Designing a minibinder for a Campylobacter jejuni Rha family transcriptional regulator

The surface covered by the binder combines a helical face with neighbouring strands and loops. It is rich in lysine and arginine, with some hydrophobic and small polar side chains among them, and it belongs to an Rha family transcriptional regulator from Campylobacter jejuni. All structures and effects described here come from prediction, with no binding measured.

Target sequence: MNDLVYSLNGGLVTDQNKISTISKVDINSIQKLIRNYKQDLECFGKLGFELQKIAKTNKKIYFLNEQQATLLLTYMKNSESVRNAKKVLVFAFYKMKEKLKNLEQEQEKARFKTLSDENQRLNSLNHHQKIGYKSQLAQQKEH

Starting binder, 70 residues: PSEANQRRIDAEWDEVERIDDVDEAFDHMLDFKDRVIEEGGYDADFDELMSQLKNRLARLHERRRRARAQ

Modelled complex:
């Protein structure tokens, strides 16, 4: 139960472990494919990686954006499980992009409401200052 | 671990230590692991030596990262 597609450093990615899980292809085979075709994958941006300490051993984990993950899948043998993984992954990237778009729209609506509320507050303050000044002038004139 | 296995690990360290880019250095080491597996010499003792090699490389590059960030 892991998010297949997630945000990392401002972009949507998946990783080699998740691809291994959904495709049922051995993780070592996937890592070797990534290394063998690294130049091709990097046509779509610097290939992301991280060193993670797992069971006291530092392991290299590759992260792939949508284009890189799609291209990697074309290098894999097209078994039934790999074919299914292609569909699942394409859908997962689509769903996550829609989720982020909806979140951006909600943030924009909240920002607009905040600015509108602040503008109304500032207008009310300005109006009260004008009323106070005029009232002050009226008091002075009676004297 | 056999002396032959340790000599192979030492030789790989000498090569990857000279690689400044951590991405490239780890890939080189992983390619080395794949070659040993293809040869059929990858056993539990070699796996432990590989784990030590990976950890040594990670420590070197963390030290380099910290030195640059000062």
């Amino acid at each position: 139960m892991n998010d297949l597609v997630y945000s990392l450093n401002g972009g949507l990615v998946t990783d080699q472990n998740k691809i291994s899980t959904i495709s049922k292809v051995d993780i070592n085979s996937i890592q070797k494919l990534i290394r063998n075709y690294k130049q091709d994958l990097e046509c779509f941006g610097k290939l992301g990686f991280e060193l993670q300490k797992i069971a006291k051993t530092n392991k290299k984990i590759y992260f792939l954006n949508e284009q890189q993950a799609t291209l990697l899948l074309t290098y894999m043998k097209n078994s039934e499980s790999v074919r299914n993984a292609k569909k699942v992954l394409v859908f997962a990237f689509y769903k996550m992009k829609e989720k982020l778009k909806n979140l951006e729209q909600e943030q924009e609506k909240a920002r607009f409401k905040t600015l509108s509320d602040e503008n109304q507050r500032l207008n009310s303050l300005n109006h009260h200052q004008k009323i106070g000044y005029k009232s002050q002038l009226a008091q002075q004139k009676e004297h | 671990p056999s002396e032959a296995n340790q000599r192979r690990i030492d030789a790989e360290w000498d090569e990857v230590e000279r690689i400044d880019d951590v991405d490239e250095a780890f890939d080189h080491m992983l390619d080395f692991k794949d070659r040993v597996i293809e040869e059929g010499g990858y056993d539990a003792d070699f796996d432990e030596l590989m784990s030590q090699l990976k950890n040594r490389l990670a420590r070197l590059h963390e030290r380099r990262r910290r030195a640059r960030a000062q």

The binder's second helix lays a row of acidic side chains against the target's Lys32, Arg35, Lys38, Lys46 and Lys60, while its third helix meets the target's Lys56, Thr57 and Asn58. Each step makes one or more swaps in the working design, the best so far, and is compared with it.

Step 1 is D31E, for which the model output is impaired binding. The binder's Asp31, in helix 2, forms a salt bridge with the target's Arg35, whereas glutamate only grazes that arginine. The charge is the same, so the extra methylene probably misplaces the carboxylate. Asp31 stays.

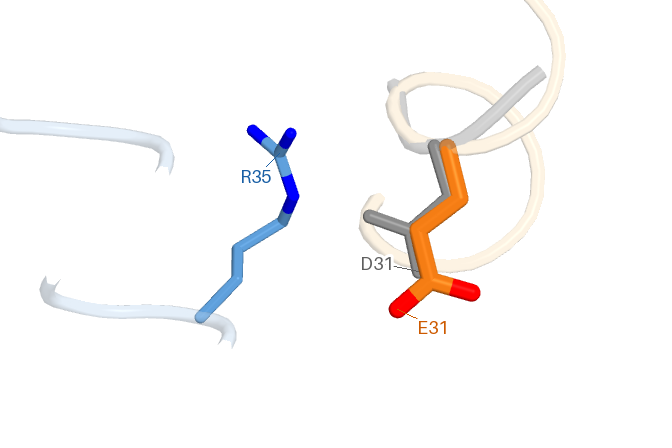
D31E beside the target's Arg35, with the old side chain gray, the new one orange and target residues blue. In every panel, a dashed line is a polar contact in that particular model; the text goes by what most predictions agree on, which may be fewer bonds.

Step 2 is D27K/S51R, and binding-wise this variant is predicted to be severely impaired. The model cannot place it reliably, so there are no new contacts to read. The binder's Asp27 normally pairs with the target's Lys38 and Lys60, hydrogen-bonds to Tyr62 and rests against Arg35. Lysine there would plausibly be repelled, though replacing the binder's Ser51, which hydrogen-bonds to the target's Thr57, may also contribute.

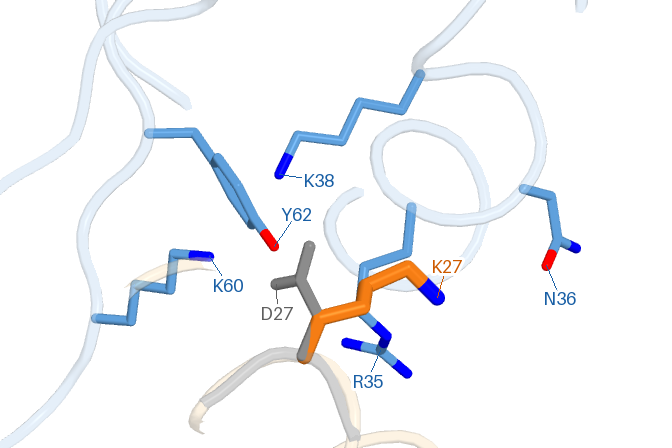
D27K laid onto the earlier pose, near the target's Arg35, Lys38, Lys60 and Tyr62.

In step 3, V22L/D27F/E38K/S51T sharply reduces predicted binding and leaves the docking uncertain. The binder gives up Asp27 and reverses the charge of Glu38, the partner of the target's Lys32. These changes look more disruptive than the conservative ones facing the target's Phe49 and Thr57, but their effects cannot be separated.

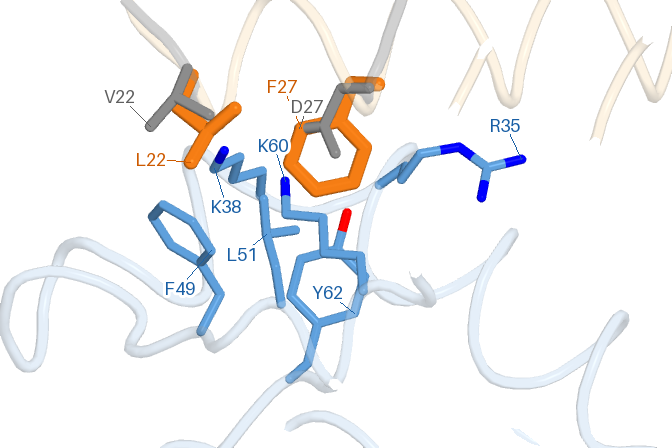
D27F and V22L laid onto the earlier pose, with the target's Lys38, Phe49 and Lys60.

Step 4, D23E/D27E/L30M/K54Y, is expected to give a far poorer binder than the working design, with no dependable placement. The binder's Asp23 normally reaches the target's Lys38, Lys46 and Lys60. Both glutamates preserve charge, so side-chain length may matter in this cluster, although the accompanying swaps cloud that inference.

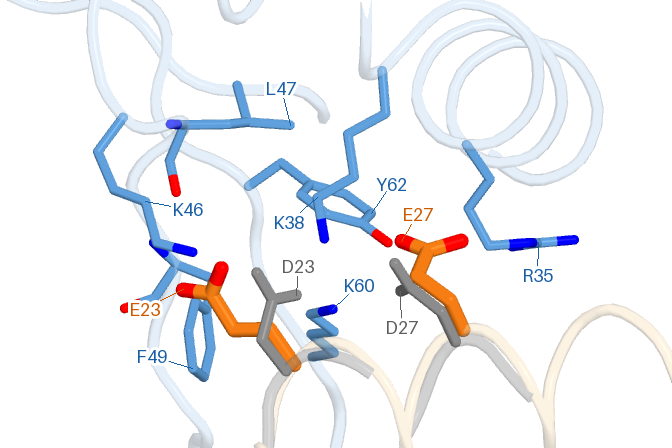
D23E and D27E laid onto the earlier pose, among the target's Lys38, Lys46 and Lys60.

With L30Y, step 5, modelled binding appears greatly enhanced. The binder's Leu30, in helix 2, lies against the target's Arg35 and Lys60. Tyrosine keeps those contacts, extends to Gln31 and hydrogen-bonds to the backbone of Lys60. Its ring probably suits the long aliphatic stems of the basic residues, while its hydroxyl supplies a bond that leucine's side chain cannot. This variant becomes the working design.

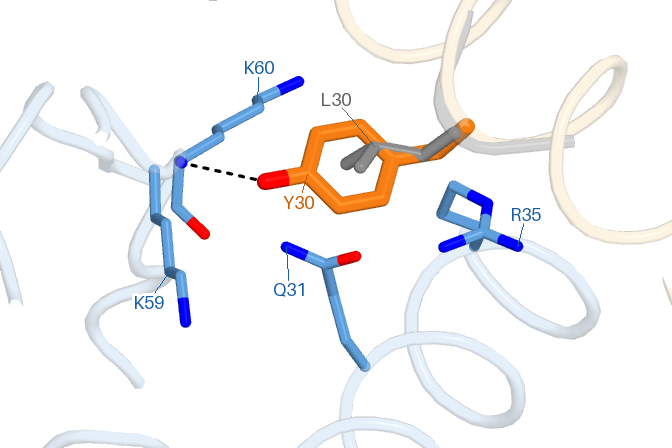
L30Y with the target's Gln31, Arg35, Lys59 and Lys60.

For step 6, D23W/K33T/E38Y/E48Y, the model output is greatly impaired binding, without a trustworthy complex. The binder's Lys33 and Glu48 have little contact to lose, but Asp23 and Glu38 both form salt bridges. Replacing those carboxylates with bulky neutral rings is a likely cause.

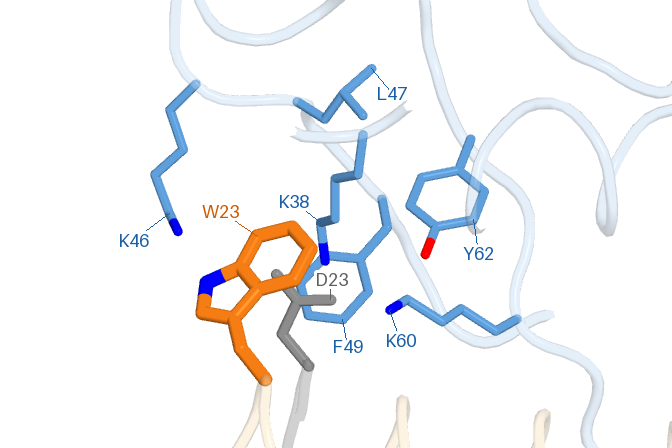
D23W laid onto the earlier pose, near the target's Lys38, Lys46, Phe49 and Lys60.

Step 7, D31W/D34Q/S51Q/N55V, is also predicted to be badly impaired in binding, and its position is unresolved. The binder's Asp31 and Asp34 both pair with the target's Arg35, and neither replacement is charged. In helix 3, valine lacks the amide with which Asn55 bonds to the target's Lys56 and Asn58. Either region could be responsible.

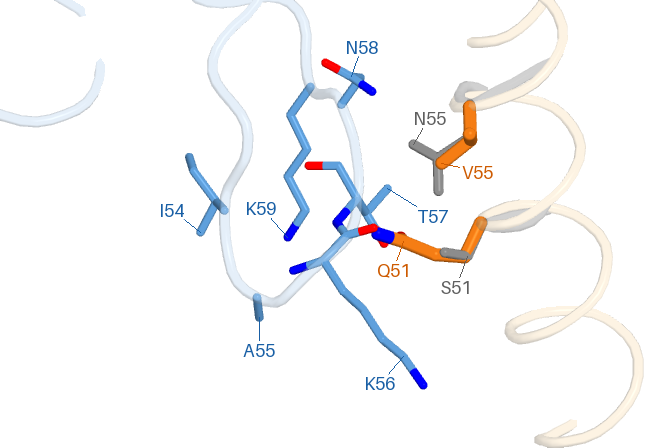
N55V and S51Q laid onto the earlier pose, along the target's Lys56, Thr57 and Asn58.

In step 8, K33R/K54Y does not appreciably alter predicted binding. Where the binder's Lys33 only brushes the target's Asn28, arginine hydrogen-bonds to Asn28 and Gln31, but it also approaches the like-charged Arg35. The binder's Tyr54 leans on the target's Thr57 as lysine did. Gains and repulsion may cancel, and neither swap is kept.

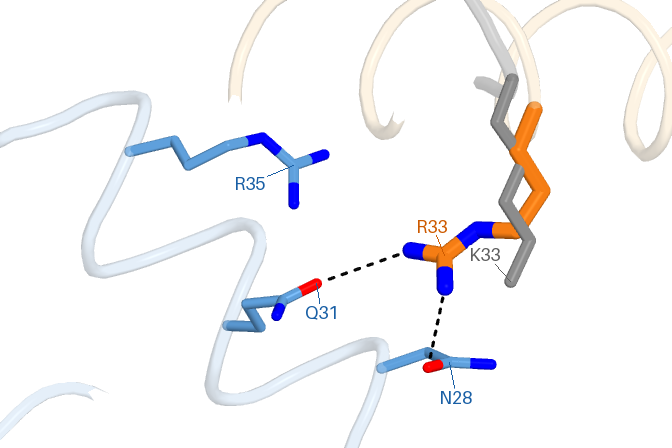
K33R near the target's Asn28, Gln31 and Arg35.

Step 9, E15R/R18A/V22E/K54Q, yields a better predicted binder than the working design. Binder positions 15 and 18, in helix 1, have no lasting target contact before or after. Glu22 takes over valine's contact with the target's Phe49, and Gln54 takes over lysine's with Thr57. The contacts do not explain the gain, though a more negative binder may suit this basic surface. All four swaps are carried forward.

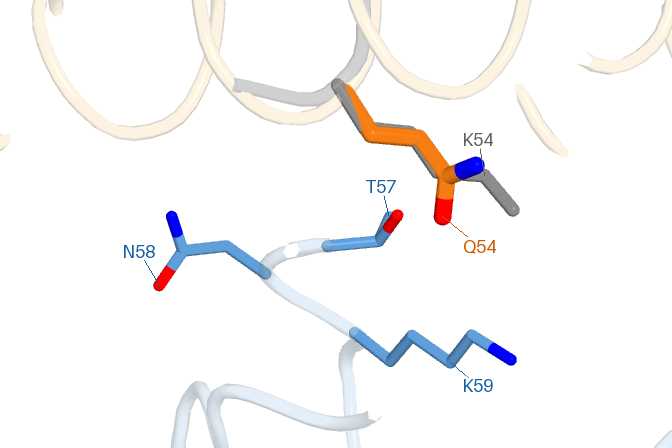
K54Q beside the target's Thr57, Asn58 and Lys59.

In the presence of E22L/D23R/S51Q/N55V, step 10, computed binding appears greatly diminished, and no reliable arrangement emerges. Arginine at binder position 23 would put a positive charge among the target lysines that aspartate attracted. The binder also loses Glu22's charge and Asn55's amide, so the cause may be shared.

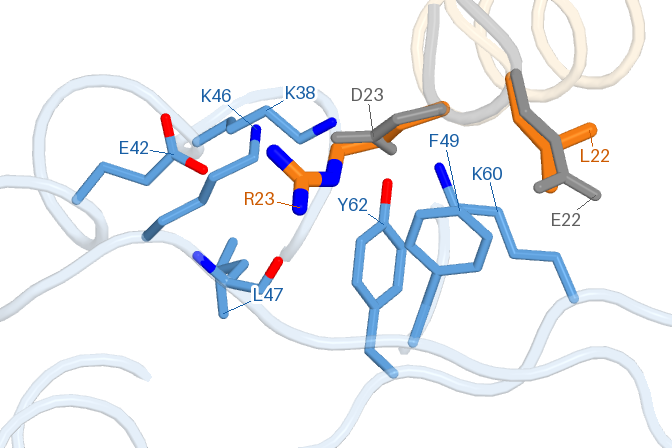
D23R and E22L laid onto the earlier pose, with the target's Lys38, Lys46, Phe49 and Lys60.

Step 11 is D23P/D27S, and the model output is much weaker binding with uncertain docking. Together the swaps strip away the binder carboxylates that engage the target's Lys38 and Lys60. Proline also lacks a backbone NH and could disturb the beginning of helix 2.

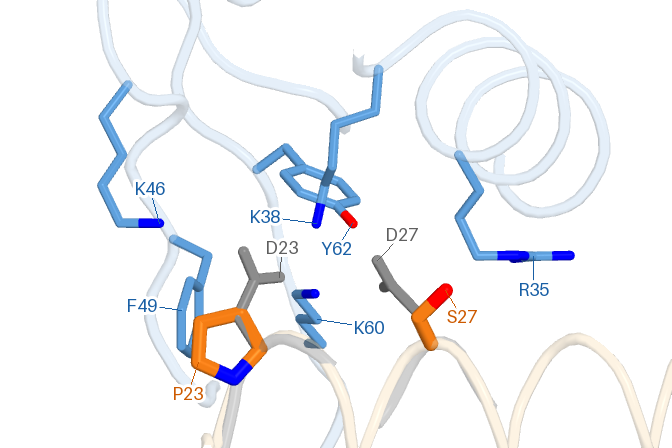
D23P and D27S laid onto the earlier pose, facing the target's Lys38, Lys46 and Lys60.

Binding-wise, the F26Y/A58L variant of step 12 is predicted to be heavily impaired, and the model finds no convincing fit. The binder's Phe26 sits against the target's Leu51 and Lys60, and its Ala58 against Asn58. Both swaps add bulk, so crowding at either site is plausible, as is a cost of burying the new hydroxyl.

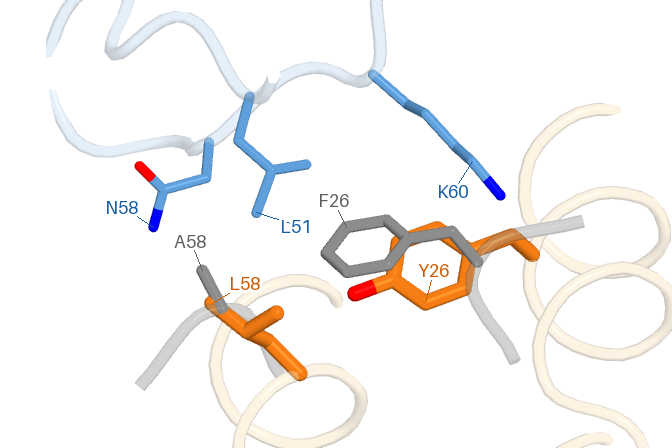
F26Y and A58L with the target's Leu51, Asn58 and Lys60.

In step 13, D21S/M29A boosts predicted binding. Neither binder position, 21 in the loop before helix 2 or 29 within that helix, makes persistent target contact in either form. Elsewhere, the binder's Glu48 gains a salt bridge to the target's Lys56, and Gln54 gains a hydrogen bond to the backbone of Asn58. The pair may act indirectly by adjusting how helix 3 sits. Both swaps join the working design.

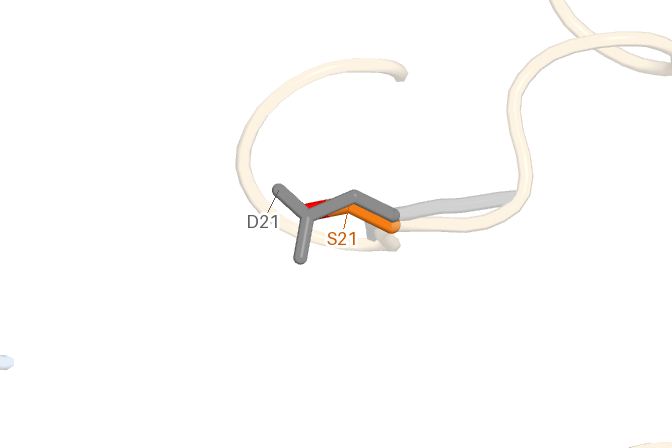
D21S, with no target residue close enough to be drawn.

Step 14, S51A, gives a predicted binder about equivalent to the working design. Alanine still touches the target's Thr57 but loses serine's hydrogen bond, and the bridge from the binder's Glu48 to the target's Lys56 also disappears. Neither interaction seems essential. Ser51 is retained.

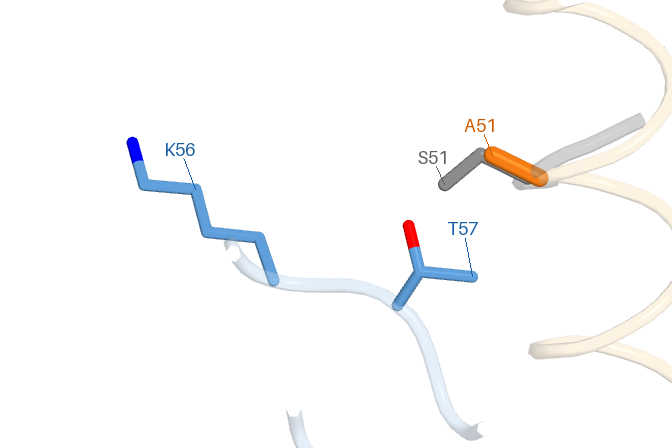
S51A next to the target's Lys56 and Thr57.

With D23A/D27E/D34Q/S51A, step 15, modelled binding appears drastically diminished, and placement is unreliable. Since S51A alone changes little, suspicion falls on the binder's helix 2. There the swaps remove charges facing the target's lysine cluster and Arg35, and lengthen the acid at position 27.

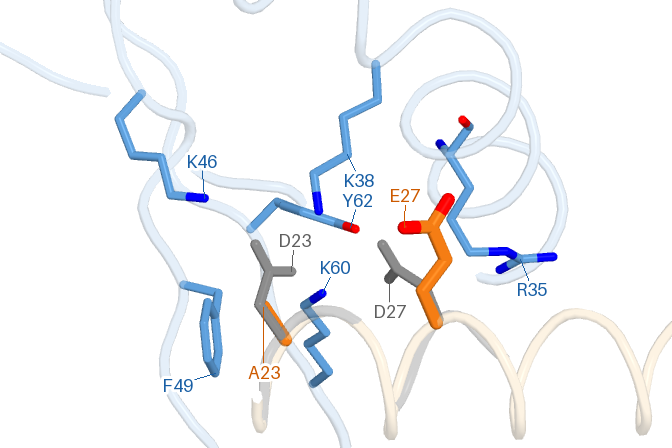
D27E and D23A laid onto the earlier pose, near the target's Arg35, Lys38, Lys46 and Lys60.

For step 16, E22R/D27K/D34Y/E48F, the model output is severely impaired binding with no settled orientation. Every swap removes a binder acid, including partners of the target's Arg35, Lys38, Lys56 and Lys60, and two add positive charge. An electrostatic mismatch is the likely explanation.

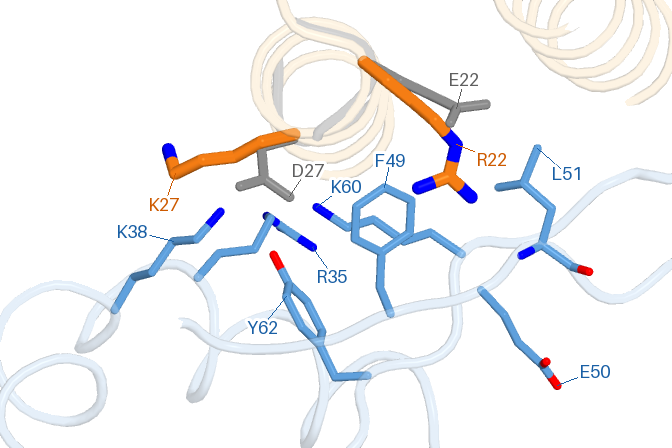
D27K and E22R laid onto the earlier pose, with the target's Arg35, Lys38, Phe49 and Lys60.

Step 17 is S51G/N55D, and binding-wise it is predicted to be much worse. The binder's Asp55 gains a salt bridge to the target's Lys53 and still bonds to Asn58, but loses asparagine's hydrogen bonds to the target backbone. Gly51 holds the target's Thr57 only by a backbone hydrogen bond, and the binder's Gln54 loses its contacts. Aspartate's side chain cannot donate as an amide does, and glycine may loosen helix 3. The new bridge evidently does not compensate.

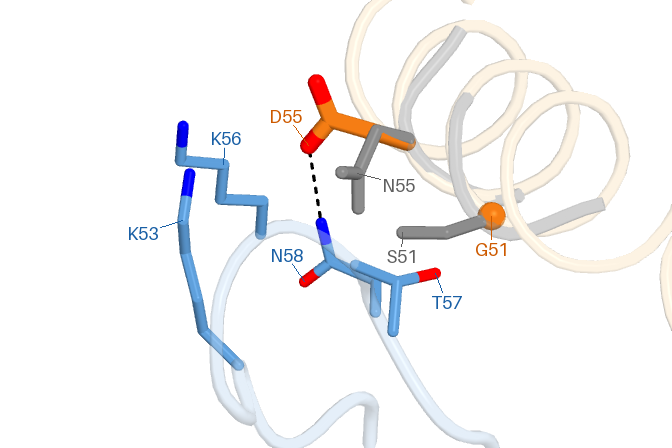
N55D and S51G with the target's Lys53, Lys56, Thr57 and Asn58.

In step 18, F26N alone greatly reduces predicted binding, leaving no credible docking. Small, polar asparagine probably cannot replace the binder ring that covers the target's Leu51 and the stem of Lys60. Even this highly charged interface seems to need a hydrophobic anchor.

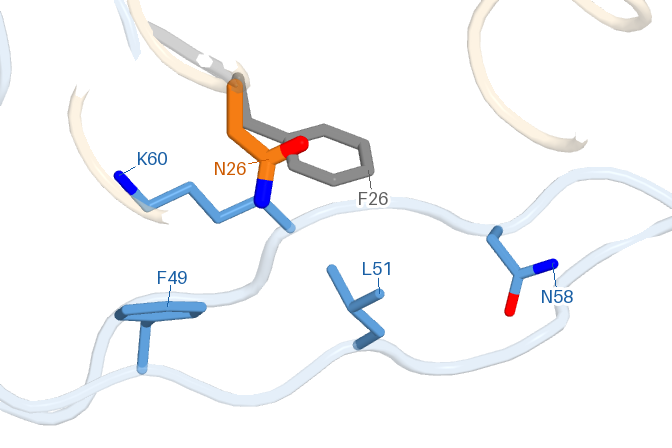
F26N laid onto the earlier pose, near the target's Phe49, Leu51 and Lys60.

Step 19, D27Y, is expected to make a far poorer binder than the working design, again without a reliable placement. Tyrosine cannot form aspartate's salt bridges with the target's Lys38 and Lys60, and may crowd the site. Every variant that replaces the binder's Asp27 fares badly, even with glutamate, suggesting a need for both negative charge and short reach.

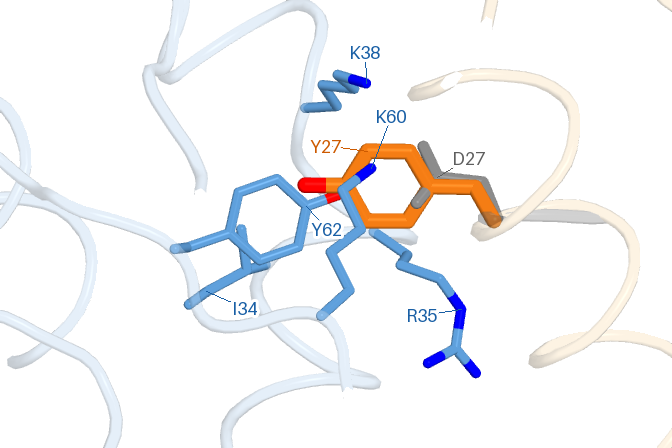
D27Y laid onto the earlier pose, among the target's Arg35, Lys38, Lys60 and Tyr62.

The best design overall is the one from step 13, carrying E15R/R18A/D21S/V22E/M29A/L30Y/K54Q. Its interface is modelled with confidence, and it is predicted to bind far better than the start.

Final binder: PSEANQRRIDAEWDRVEAIDSEDEAFDHAYDFKDRVIEEGGYDADFDELMSQLQNRLARLHERRRRARAQ

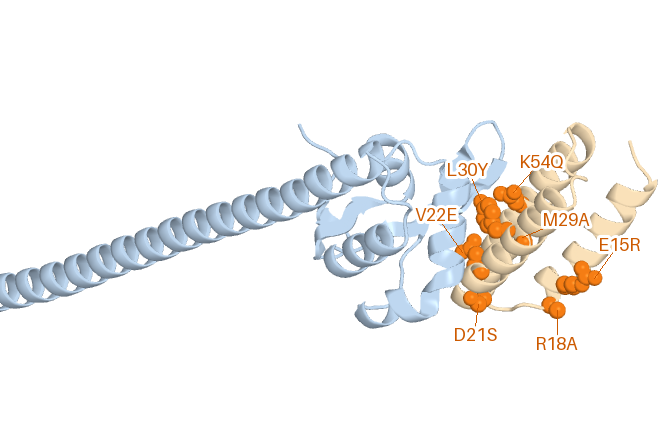
The final complex, with the target pale blue, the binder pale orange and side chains that differ from the start as orange spheres.

For this target, the predictions favor short acids along the binder's helix 2. Asp27 faces the target's Lys38 and Lys60, and Asp31 faces Arg35, and each is supported by a single swap. The binder's Asp23, Asp34 and Glu38 extend this charge pairing, though they are only ever changed in combination. Among the acids, the predictions favor phenylalanine at binder position 26, over the target's Leu51, and tyrosine at 30, within reach of the target's Lys60 backbone.

On the binder's helix 3, they favor serine or alanine at 51 and, more tentatively, asparagine at 55 and alanine at 58, while position 54 appears tolerant. The things to avoid are positive or bulky residues in place of the acids, longer acids where aspartate already fits, a small polar residue at 26, and trading hydrogen bonds to the target backbone for a peripheral salt bridge.